This site on a nuclear transport factor 2 family protein from Hyphomicrobiales poses a mixed chemical problem. Small nonpolar side chains on its helices lie among tyrosines, glutamates and arginines, so a binder must cover greasy surface without stranding charges. Structures and outcomes here are all computed, and no affinity is measured.

Target: MQTTSVSRQIADLDRALLEQRFATVLELCSKGDVEGVAAYFTPDVVYAGGTWRYYLLAQRREGREACAEMLRALYVTYESLGSRIDFLTVEGDRAALKRTTRLRHRGNGKVADVAICNFLRLRDGLICEYSEFPDTLAIAELDE

Starting nanobody: EVQLVESGGGLVQAGGSLRLSCVASGIDFRKNVFAWYRQPPGNERDWVATIYIKASMYADSVKGRFTVSRDNAKNTLYLQMNSLEPEDTATYYCWDFWNGIWGQGTLVTVSS

A model of the two together, with the target as the first chain:
């Protein structure tokens, strides 16, 4: 039985397609395109929390509009100068994405490369659940 | 204790202008992200604008007509509303994203 070799080749292709999709989302982030990013969420998306200290990002939030609110707050605070996907692991409907994003704080002009981890669940090619864990020390130094 | 107090609402004819104010107390106003939302009668709150320092974003329905601004010396957030339409009728709320605090709202009624 050669299902292991064929299954890995199929999984690698699915991962590559998802990686391309996430790269597109990250480009929308660098443009500050909140509605464009939110279009990759299901209407019932759940933000499952993370390590940002800000009120909305510390709690579970439900719905595409709540996620757009969070994105607007982040994008007026930080400008994304570009992202690199460091790796993506996919198993079934779950993905783990590690990325490095160059951020500029709009208030003080500081720039840093910030490692960010996202854990995601997908449904019909859209994000139906996600969490976000930035390097909190890097963010704290960027915030002053 | 953080408080946000909106003012400046009232009755205005279509095509008119109003400026709303939101006075903040108990916070470091300069470092906060603020937003304006509005709640039309019988509907849910809709996002209007978000501001941090001089960076701002606007809902498509108000772009070119509304301007959000701030005066750090007075700890005051403003919403300048021009070319008002009856569809702009709503209670307008300011919101402090970092603390999760809403103001009490100020009613704007636009008559045709």
């Amino acid at each position: 039985m050669q299902t292991t070799s064929v299954s890995r080749q199929i999984a690698d292709l699915d991962r590559a397609l998802l990686e391309q999709r996430f790269a597109t989302v990250l480009e929308l982030c660098s443009k500050g395109d909140v509605e464009g990013v939110a279009a990759y969420f299901t209407p019932d998306v759940v933000y499952a929390g993370g390590t940002w200290r800000y009120y909305l990002l510390a709690q579970r939030r439900e719905g595409r509009e709540a996620c757009a609110e969070m994105l607007r707050a982040l994008y007026v605070t930080y400008e994304s100068l570009g992202s690199r996907i460091d790796f993506l692991t996919v198993e079934g409907d779950r993905a783990a994405l590690k990325r490095t994003t160059r951020l500029r704080h709009r208030g003080n002009g500081k720039v840093a490369d910030v490692a960010i981890c996202n854990f995601l669940r997908l449904r019909d090619g859209l994000i139906c659940e996600y969490s976000e864990f930035p390097d909190t020390l890097a963010i704290a130094e960027l915030d002053e | 204790e953080v408080q946000l107090v909106e003012s400046g609402g009232g009755l205005v004819q279509a095509g008119g202008s109003l400026r709303l104010s939101c006075v903040a107390s108990g916070i470091d106003f300069r470092k906060n992200v603020f937003a304006w939302y509005r709640q039309p009668p019988g509907n849910e709150r809709d996002w209007v604008a978000t501001i941090y320092i001089k960076a701002s974003m606007y809902a498509d329905s108000v772009k070119g007509r509304f301007t959000v601004s701030r005066d750090n010396a007075k700890n005051t957030l403003y919403l300048q509303m021009n070319s008002l339409e009856p569809e702009d009728t709503a209670t307008y709320y300011c919101w402090d994203f970092w603390n999760g605090i809403w103001g009490q709202g100020t009613l704007v009624t636009v008559s045709s």

Numbering is sequential along each chain, not an antibody scheme. Substitutions are always in the nanobody, and each variant is built on and compared with the current lead, initially the starting design.

## Variant 1

Val33→Glu/Tyr52→Phe/Phe97→Leu alters all three CDRs. Val33 touches target Ala73 and Val76, Phe97 meets target Leu56 and Ala73, and Tyr52 lies against target Val76, Thr77 and His105, hydrogen-bonding to the histidine. Our model suggests that the change severely hinders recognition. No reliable complex emerges; placing a carboxylate against nonpolar surface is one possible cost.

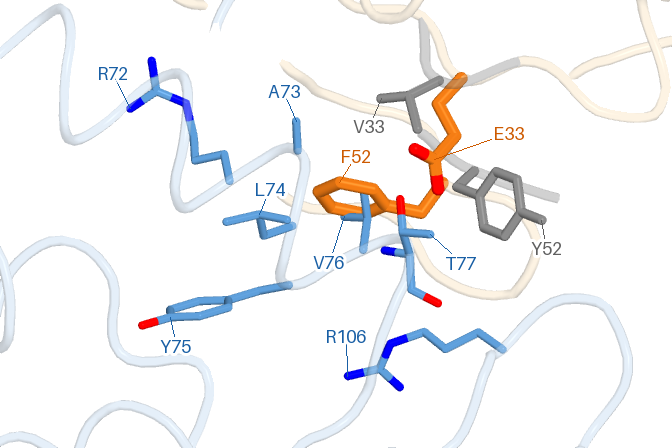
Tyr52→Phe/Val33→Glu is overlaid on the lead's pose near target Ala73, Val76 and Thr77, with old side chains gray, new ones orange and target residues blue. Only one of the repeated predictions is pictured each time, with dashes for its possible hydrogen bonds; the text goes by what most predictions agree on, which may be fewer bonds.

## Variant 2

Consider Tyr52→Trp/Ser56→Gly, which replaces that tyrosine and a serine grazing target Val76. Predicted binding worsens greatly. The pose is uncertain, though glycine may loosen CDR2 just as it must accommodate a larger ring.

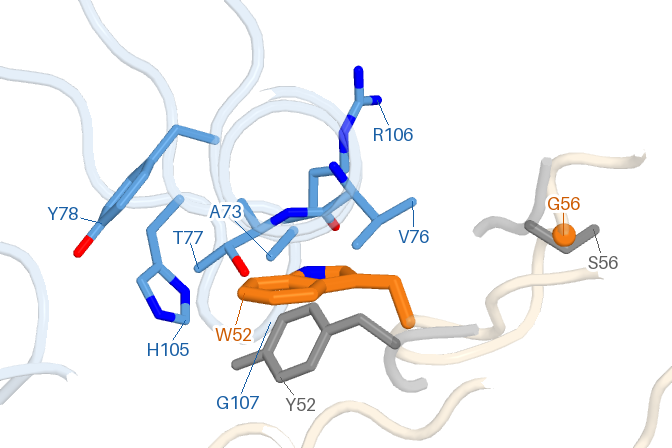
Tyr52→Trp/Ser56→Gly is overlaid on the lead's pose near target Val76, Thr77 and His105.

## Variant 3

Tyr52→Arg/Gly100→Ser changes the same tyrosine and a glycine that brushes target Tyr55. The computed call: binding is far down. There is no dependable pose, but arginine may be a poor replacement for a ring over target Val76.

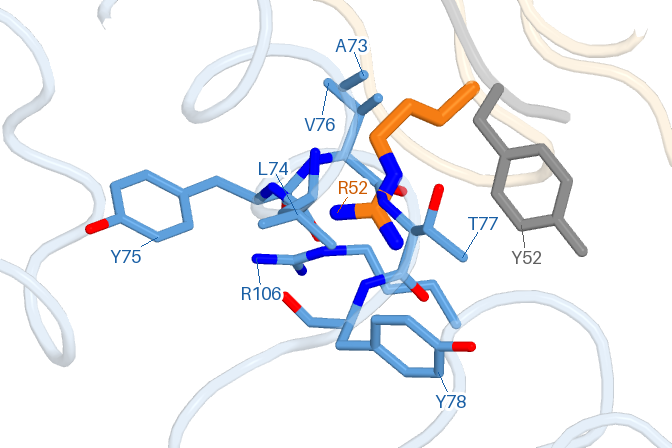
Tyr52→Arg is overlaid on the lead's pose near target Val76, Thr77 and Arg106.

## Variant 4

Tyr52→Arg/Ser56→Asn/Gly100→Arg combines that arginine with changes at the light contacts to target Val76 and Tyr55. Against the current lead, it is predicted to lose heavily. Docking is again unresolved. The shared Arg52 is suspect, although never tested alone.

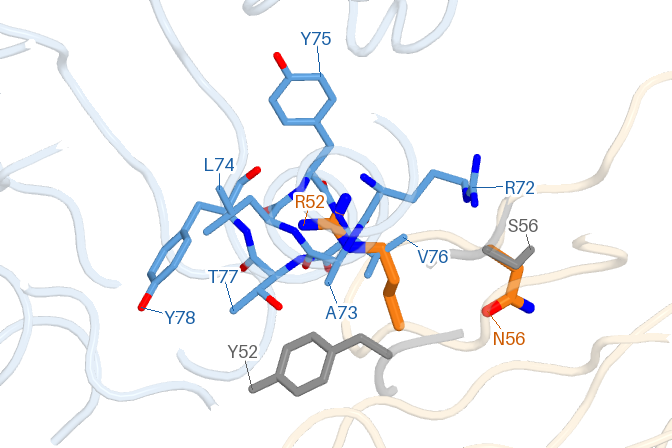
Tyr52→Arg/Ser56→Asn is overlaid on the lead's pose near target Tyr75, Val76 and Thr77.

## Variant 5

Tyr52→Leu/Trp95→Tyr shrinks both the ring over target Val76 and the CDR3 ring against target Leu56 and Glu69. Predicted affinity afterwards: sharply reduced. The model cannot place the nanobody reliably, perhaps because coverage thins in both loops at once.

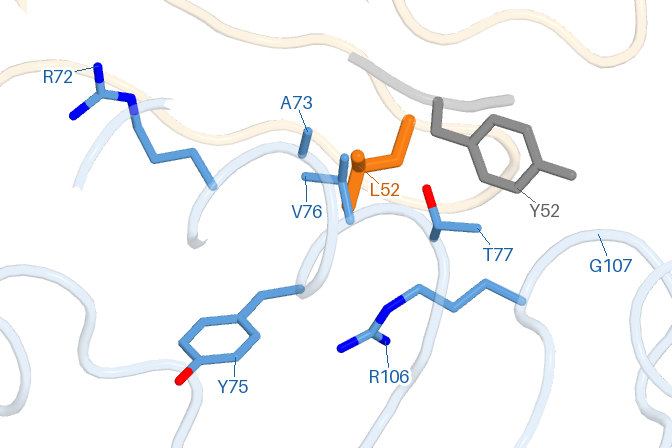
Tyr52→Leu is overlaid on the lead's pose near target Val76, Thr77 and Arg106.

## Variant 6

Ser56→His/Phe97→Tyr enlarges the serine near target Val76 and adds a hydroxyl to the ring against target Leu56 and Ala73. Our model suggests that this strongly impairs recognition. No trustworthy pose results, but a buried hydroxyl lacking a partner would be costly.

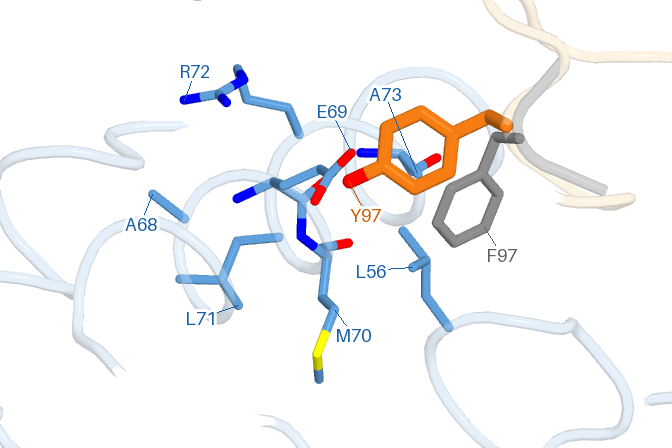
Phe97→Tyr is overlaid on the lead's pose near target Leu56, Met70 and Ala73.

## Variant 7

Consider Trp98→Met/Asn99→Leu, where the tryptophan rests on target Tyr54 and the asparagine skims target Tyr55. Predicted binding improves, and this becomes the current lead. Met98 keeps the Tyr54 contact, while Leu99 finds no lasting partner. Binder Phe97 now also reaches target Tyr54, Leu57 and Met70, so the pair may help by letting CDR3 settle more closely.

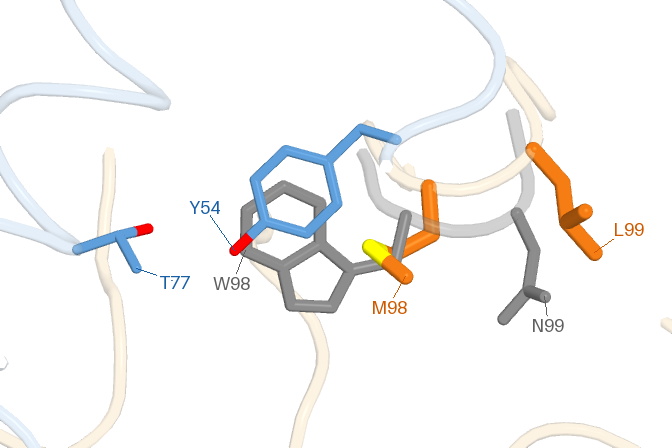
Trp98→Met/Asn99→Leu is shown with target Tyr54 and Thr77.

## Variant 8

Ala55→Gly/Phe97→His removes a methyl touching target Arg106 and replaces the ring among target Tyr54, Leu56, Leu57, Met70 and Ala73. The modelled call: binding is steeply down. The complex is poorly defined; a polar imidazole plausibly suits this greasy pocket badly.

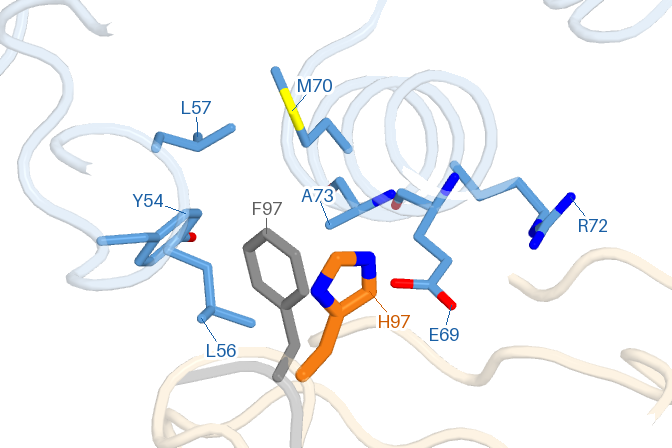
Phe97→His is overlaid on the lead's pose near target Leu56, Leu57 and Met70.

## Variant 9

Tyr52→Phe/Phe97→Leu/Leu99→Ile changes the hydrogen-bond partner of target His105, the pocket ring and a leucine without steady contacts. Against the current lead, it is expected to lose by a wide margin. No clear pose emerges. The first two substitutions recur from variant 1, so Glu33 is not needed for such a loss.

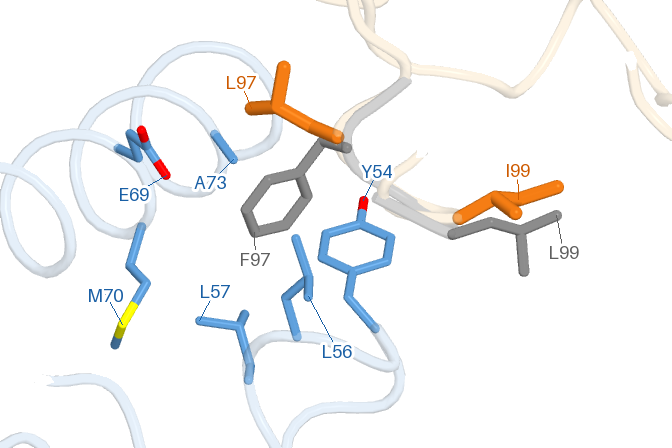
Phe97→Leu/Leu99→Ile is overlaid on the lead's pose near target Tyr54, Leu56 and Met70.

## Variant 10

Val33→Leu/Phe97→Trp enlarges two side chains that both touch target Ala73. Computed affinity: greatly reduced. Crowding against the helix is plausible, but no credible structure confirms it.

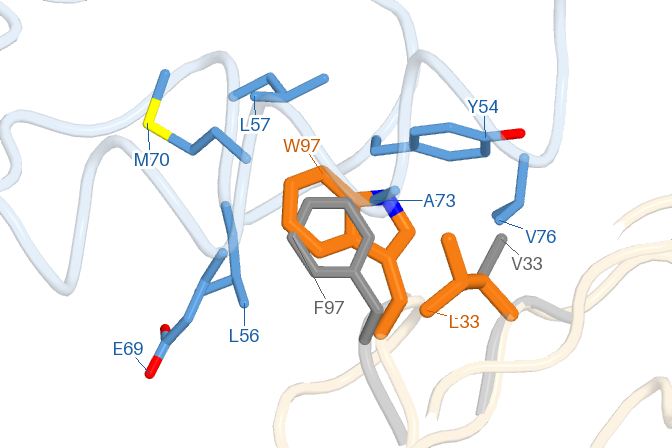
Phe97→Trp/Val33→Leu is overlaid on the lead's pose near target Leu56, Ala73 and Val76.

## Variant 11

Ile53→Phe/Phe97→Ile/Met98→Phe changes the contacts with target Gly107, the pocket and target Tyr54, respectively. Our model suggests that this hinders recognition. The new phenylalanines keep their predecessors' partners, but Ile97 reaches only target Leu56 and Ala73. Binder Val33 also loses target Val76. Poorer pocket filling probably outweighs a new hydrogen bond from binder Trp95 to target Glu69.

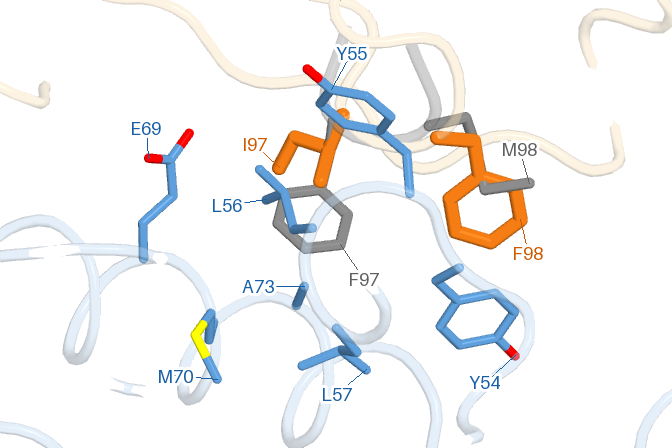
Phe97→Ile/Met98→Phe is shown with target Tyr54, Leu56, Met70 and Ala73.

## Variant 12

Consider Tyr52→Trp/Ile53→Arg/Ala55→Leu, at CDR2 residues that together cover target Val76, Thr77, His105, Arg106 and Gly107. Predicted binding worsens drastically. The pose is undetermined; added bulk, or positive charge near target Arg106, could be responsible.

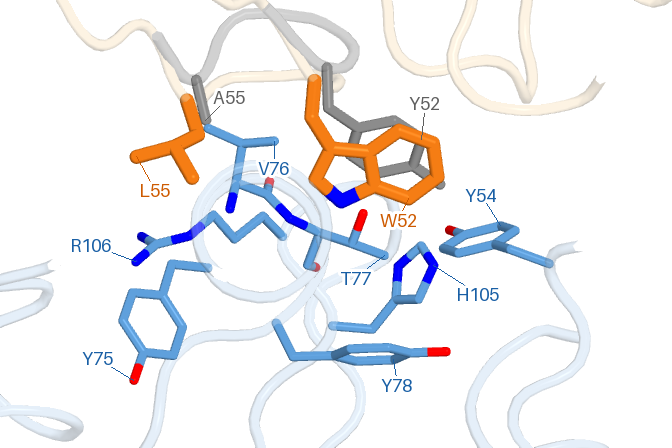
Tyr52→Trp/Ala55→Leu is overlaid on the lead's pose near target Val76, His105 and Arg106.

## Variant 13

Val33→Ser/Phe97→Tyr puts hydroxyls on the contact with target Ala73 and Val76 and on the pocket ring. The predicted call: binding is far down. As in variant 6, which shares Tyr97, no convincing complex forms, consistent with a preference for nonpolar groups here.

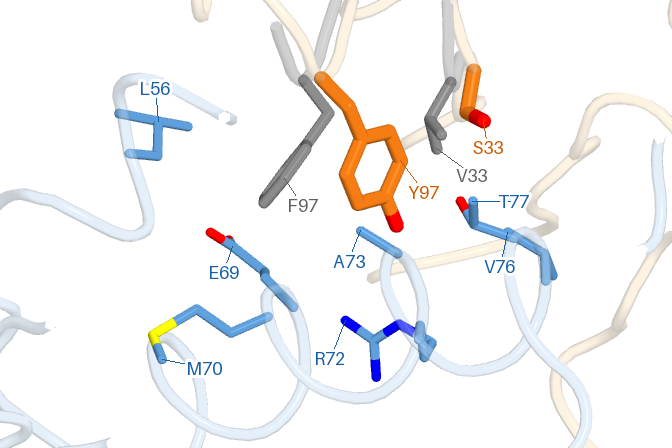
Phe97→Tyr/Val33→Ser is overlaid on the lead's pose near target Met70, Ala73 and Val76.

## Variant 14

Ala55→His/Trp95→Arg replaces the alanine against target Arg106 and the tryptophan against target Leu56 and Glu69. Against the current lead, it is predicted to win by a large margin, and both substitutions carry forward. His55 stays against Arg106. Arg95 keeps the tryptophan's partners and forms a salt bridge with Glu69, despite the like charge of nearby target Arg61.

Elsewhere, binder Val33 gains target Tyr54, binder Phe97 gains Glu69, and binder Met98 makes a backbone-to-backbone hydrogen bond with target Tyr55. Charge pairing is an attractive explanation, though the histidine may contribute too.

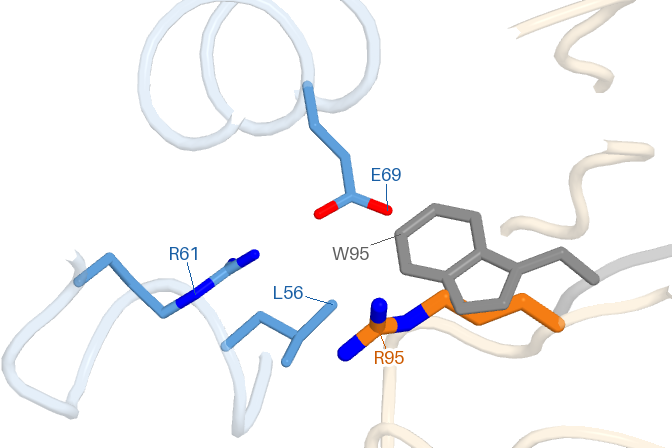
Trp95→Arg is shown with target Leu56, Arg61 and Glu69.

## Variant 15

His55→Asp/Leu99→Tyr/Gly100→Phe changes the contact with target Arg106 and two residues now skimming target Tyr55, the glycine also brushing target Leu56. Expected affinity: reduced. Asp55 touches Arg106 without a salt bridge, Tyr99 has no steady partner, and Phe100 rests on Tyr55. Binder Met98 loses its backbone hydrogen bond, while binder Val33 and Phe97 lose target Tyr54, suggesting that the added rings displace CDR3.

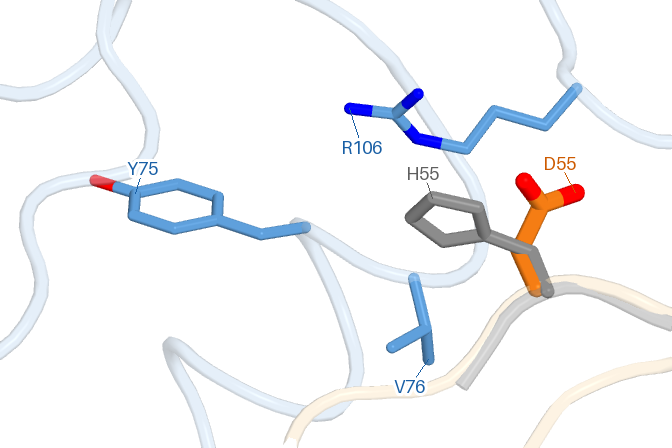
His55→Asp is shown with target Tyr75, Val76 and Arg106.

## Variant 16

Ser56→Trp/Leu99→Phe places aromatics at the glancing contacts with target Val76 and Tyr55. Our model suggests that this weakens recognition. Neither ring makes more than fleeting contact, and binder Phe97 loses target Tyr54, so the bulk seems to buy no useful packing.

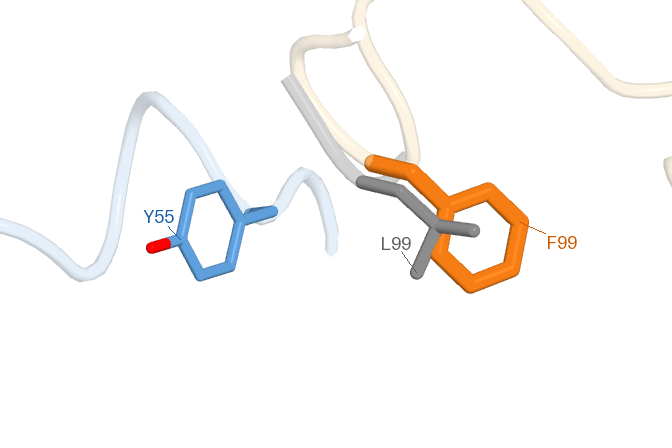
Leu99→Phe is shown with target Tyr55.

## Variant 17

Consider Tyr52→Trp/Ile53→Lys/Ser56→Ala, where the tyrosine meets target Val76, Thr77 and His105, the isoleucine touches target Gly107, and the serine grazes Val76. Predicted binding improves, making this the current lead. Trp52 gives up the His105 hydrogen bond but spans Val76, Thr77, Arg106 and Gly107. Lys53 has no steady partner, and Ala56 remains marginal.

Binder Tyr37 gains a hydrogen bond to target Glu65, Thr50 reaches target Arg72, and Phe97 reaches target Arg61, while binder residues 33, 97 and 98 leave target Tyr54. The broader ring may help, but Trp52 also appears in variants 2 and 12, so any benefit seems to depend on its surroundings.

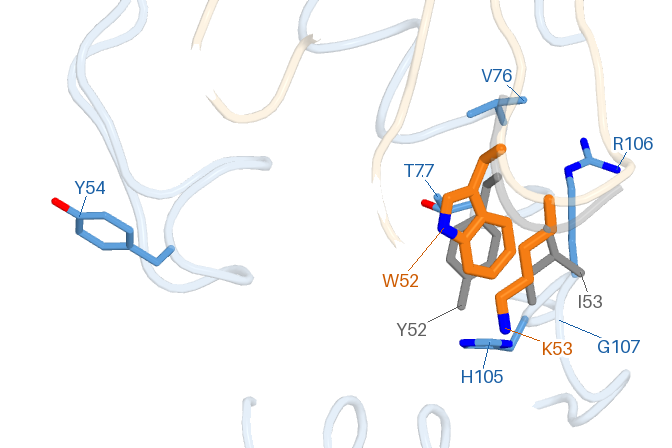
Tyr52→Trp/Ile53→Lys is shown with target Val76, Thr77, His105, Arg106 and Gly107.

## The resulting design

Variant 17 is the best overall, with a confidently modelled interface and predicted binding far better than the start. It carries Tyr52→Trp/Ile53→Lys/Ala55→His/Ser56→Ala/Trp95→Arg/Trp98→Met/Asn99→Leu.

Final sequence: EVQLVESGGGLVQAGGSLRLSCVASGIDFRKNVFAWYRQPPGNERDWVATIWKKHAMYADSVKGRFTVSRDNAKNTLYLQMNSLEPEDTATYYCRDFMLGIWGQGTLVTVSS

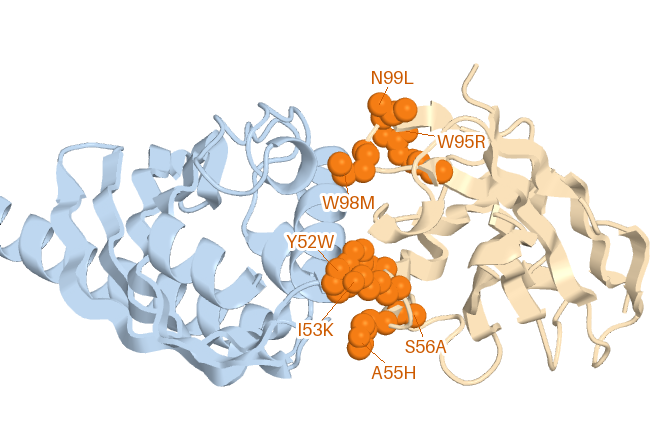
The final complex shows the target in pale blue, the nanobody in pale orange and side chains differing from the start as orange spheres.

## What the target wants

The predictions favor a nonpolar center, with binder Phe97 against target Leu56, Met70 and Ala73, and compact Val33 over target Ala73 and Val76. Every variant replacing either fares worse, though always with other substitutions present. Binder Trp47, Thr50 and Met57 extend the interface over target Arg72, and flexible Met98 rests on target Tyr55.

Around this center, they favor Arg95 pairing with target Glu69, Tyr37 hydrogen-bonding to target Glu65, and His55 hydrogen-bonding to the backbone of target Arg106. Position 52 appears to need a large aromatic over target Val76 and Thr77: tyrosine, or tryptophan with suitable neighbors.

The models discourage polar or resized side chains at binder positions 33 and 97, arginine or leucine at 52, and aromatic bulk at the peripheral positions 56, 99 and 100.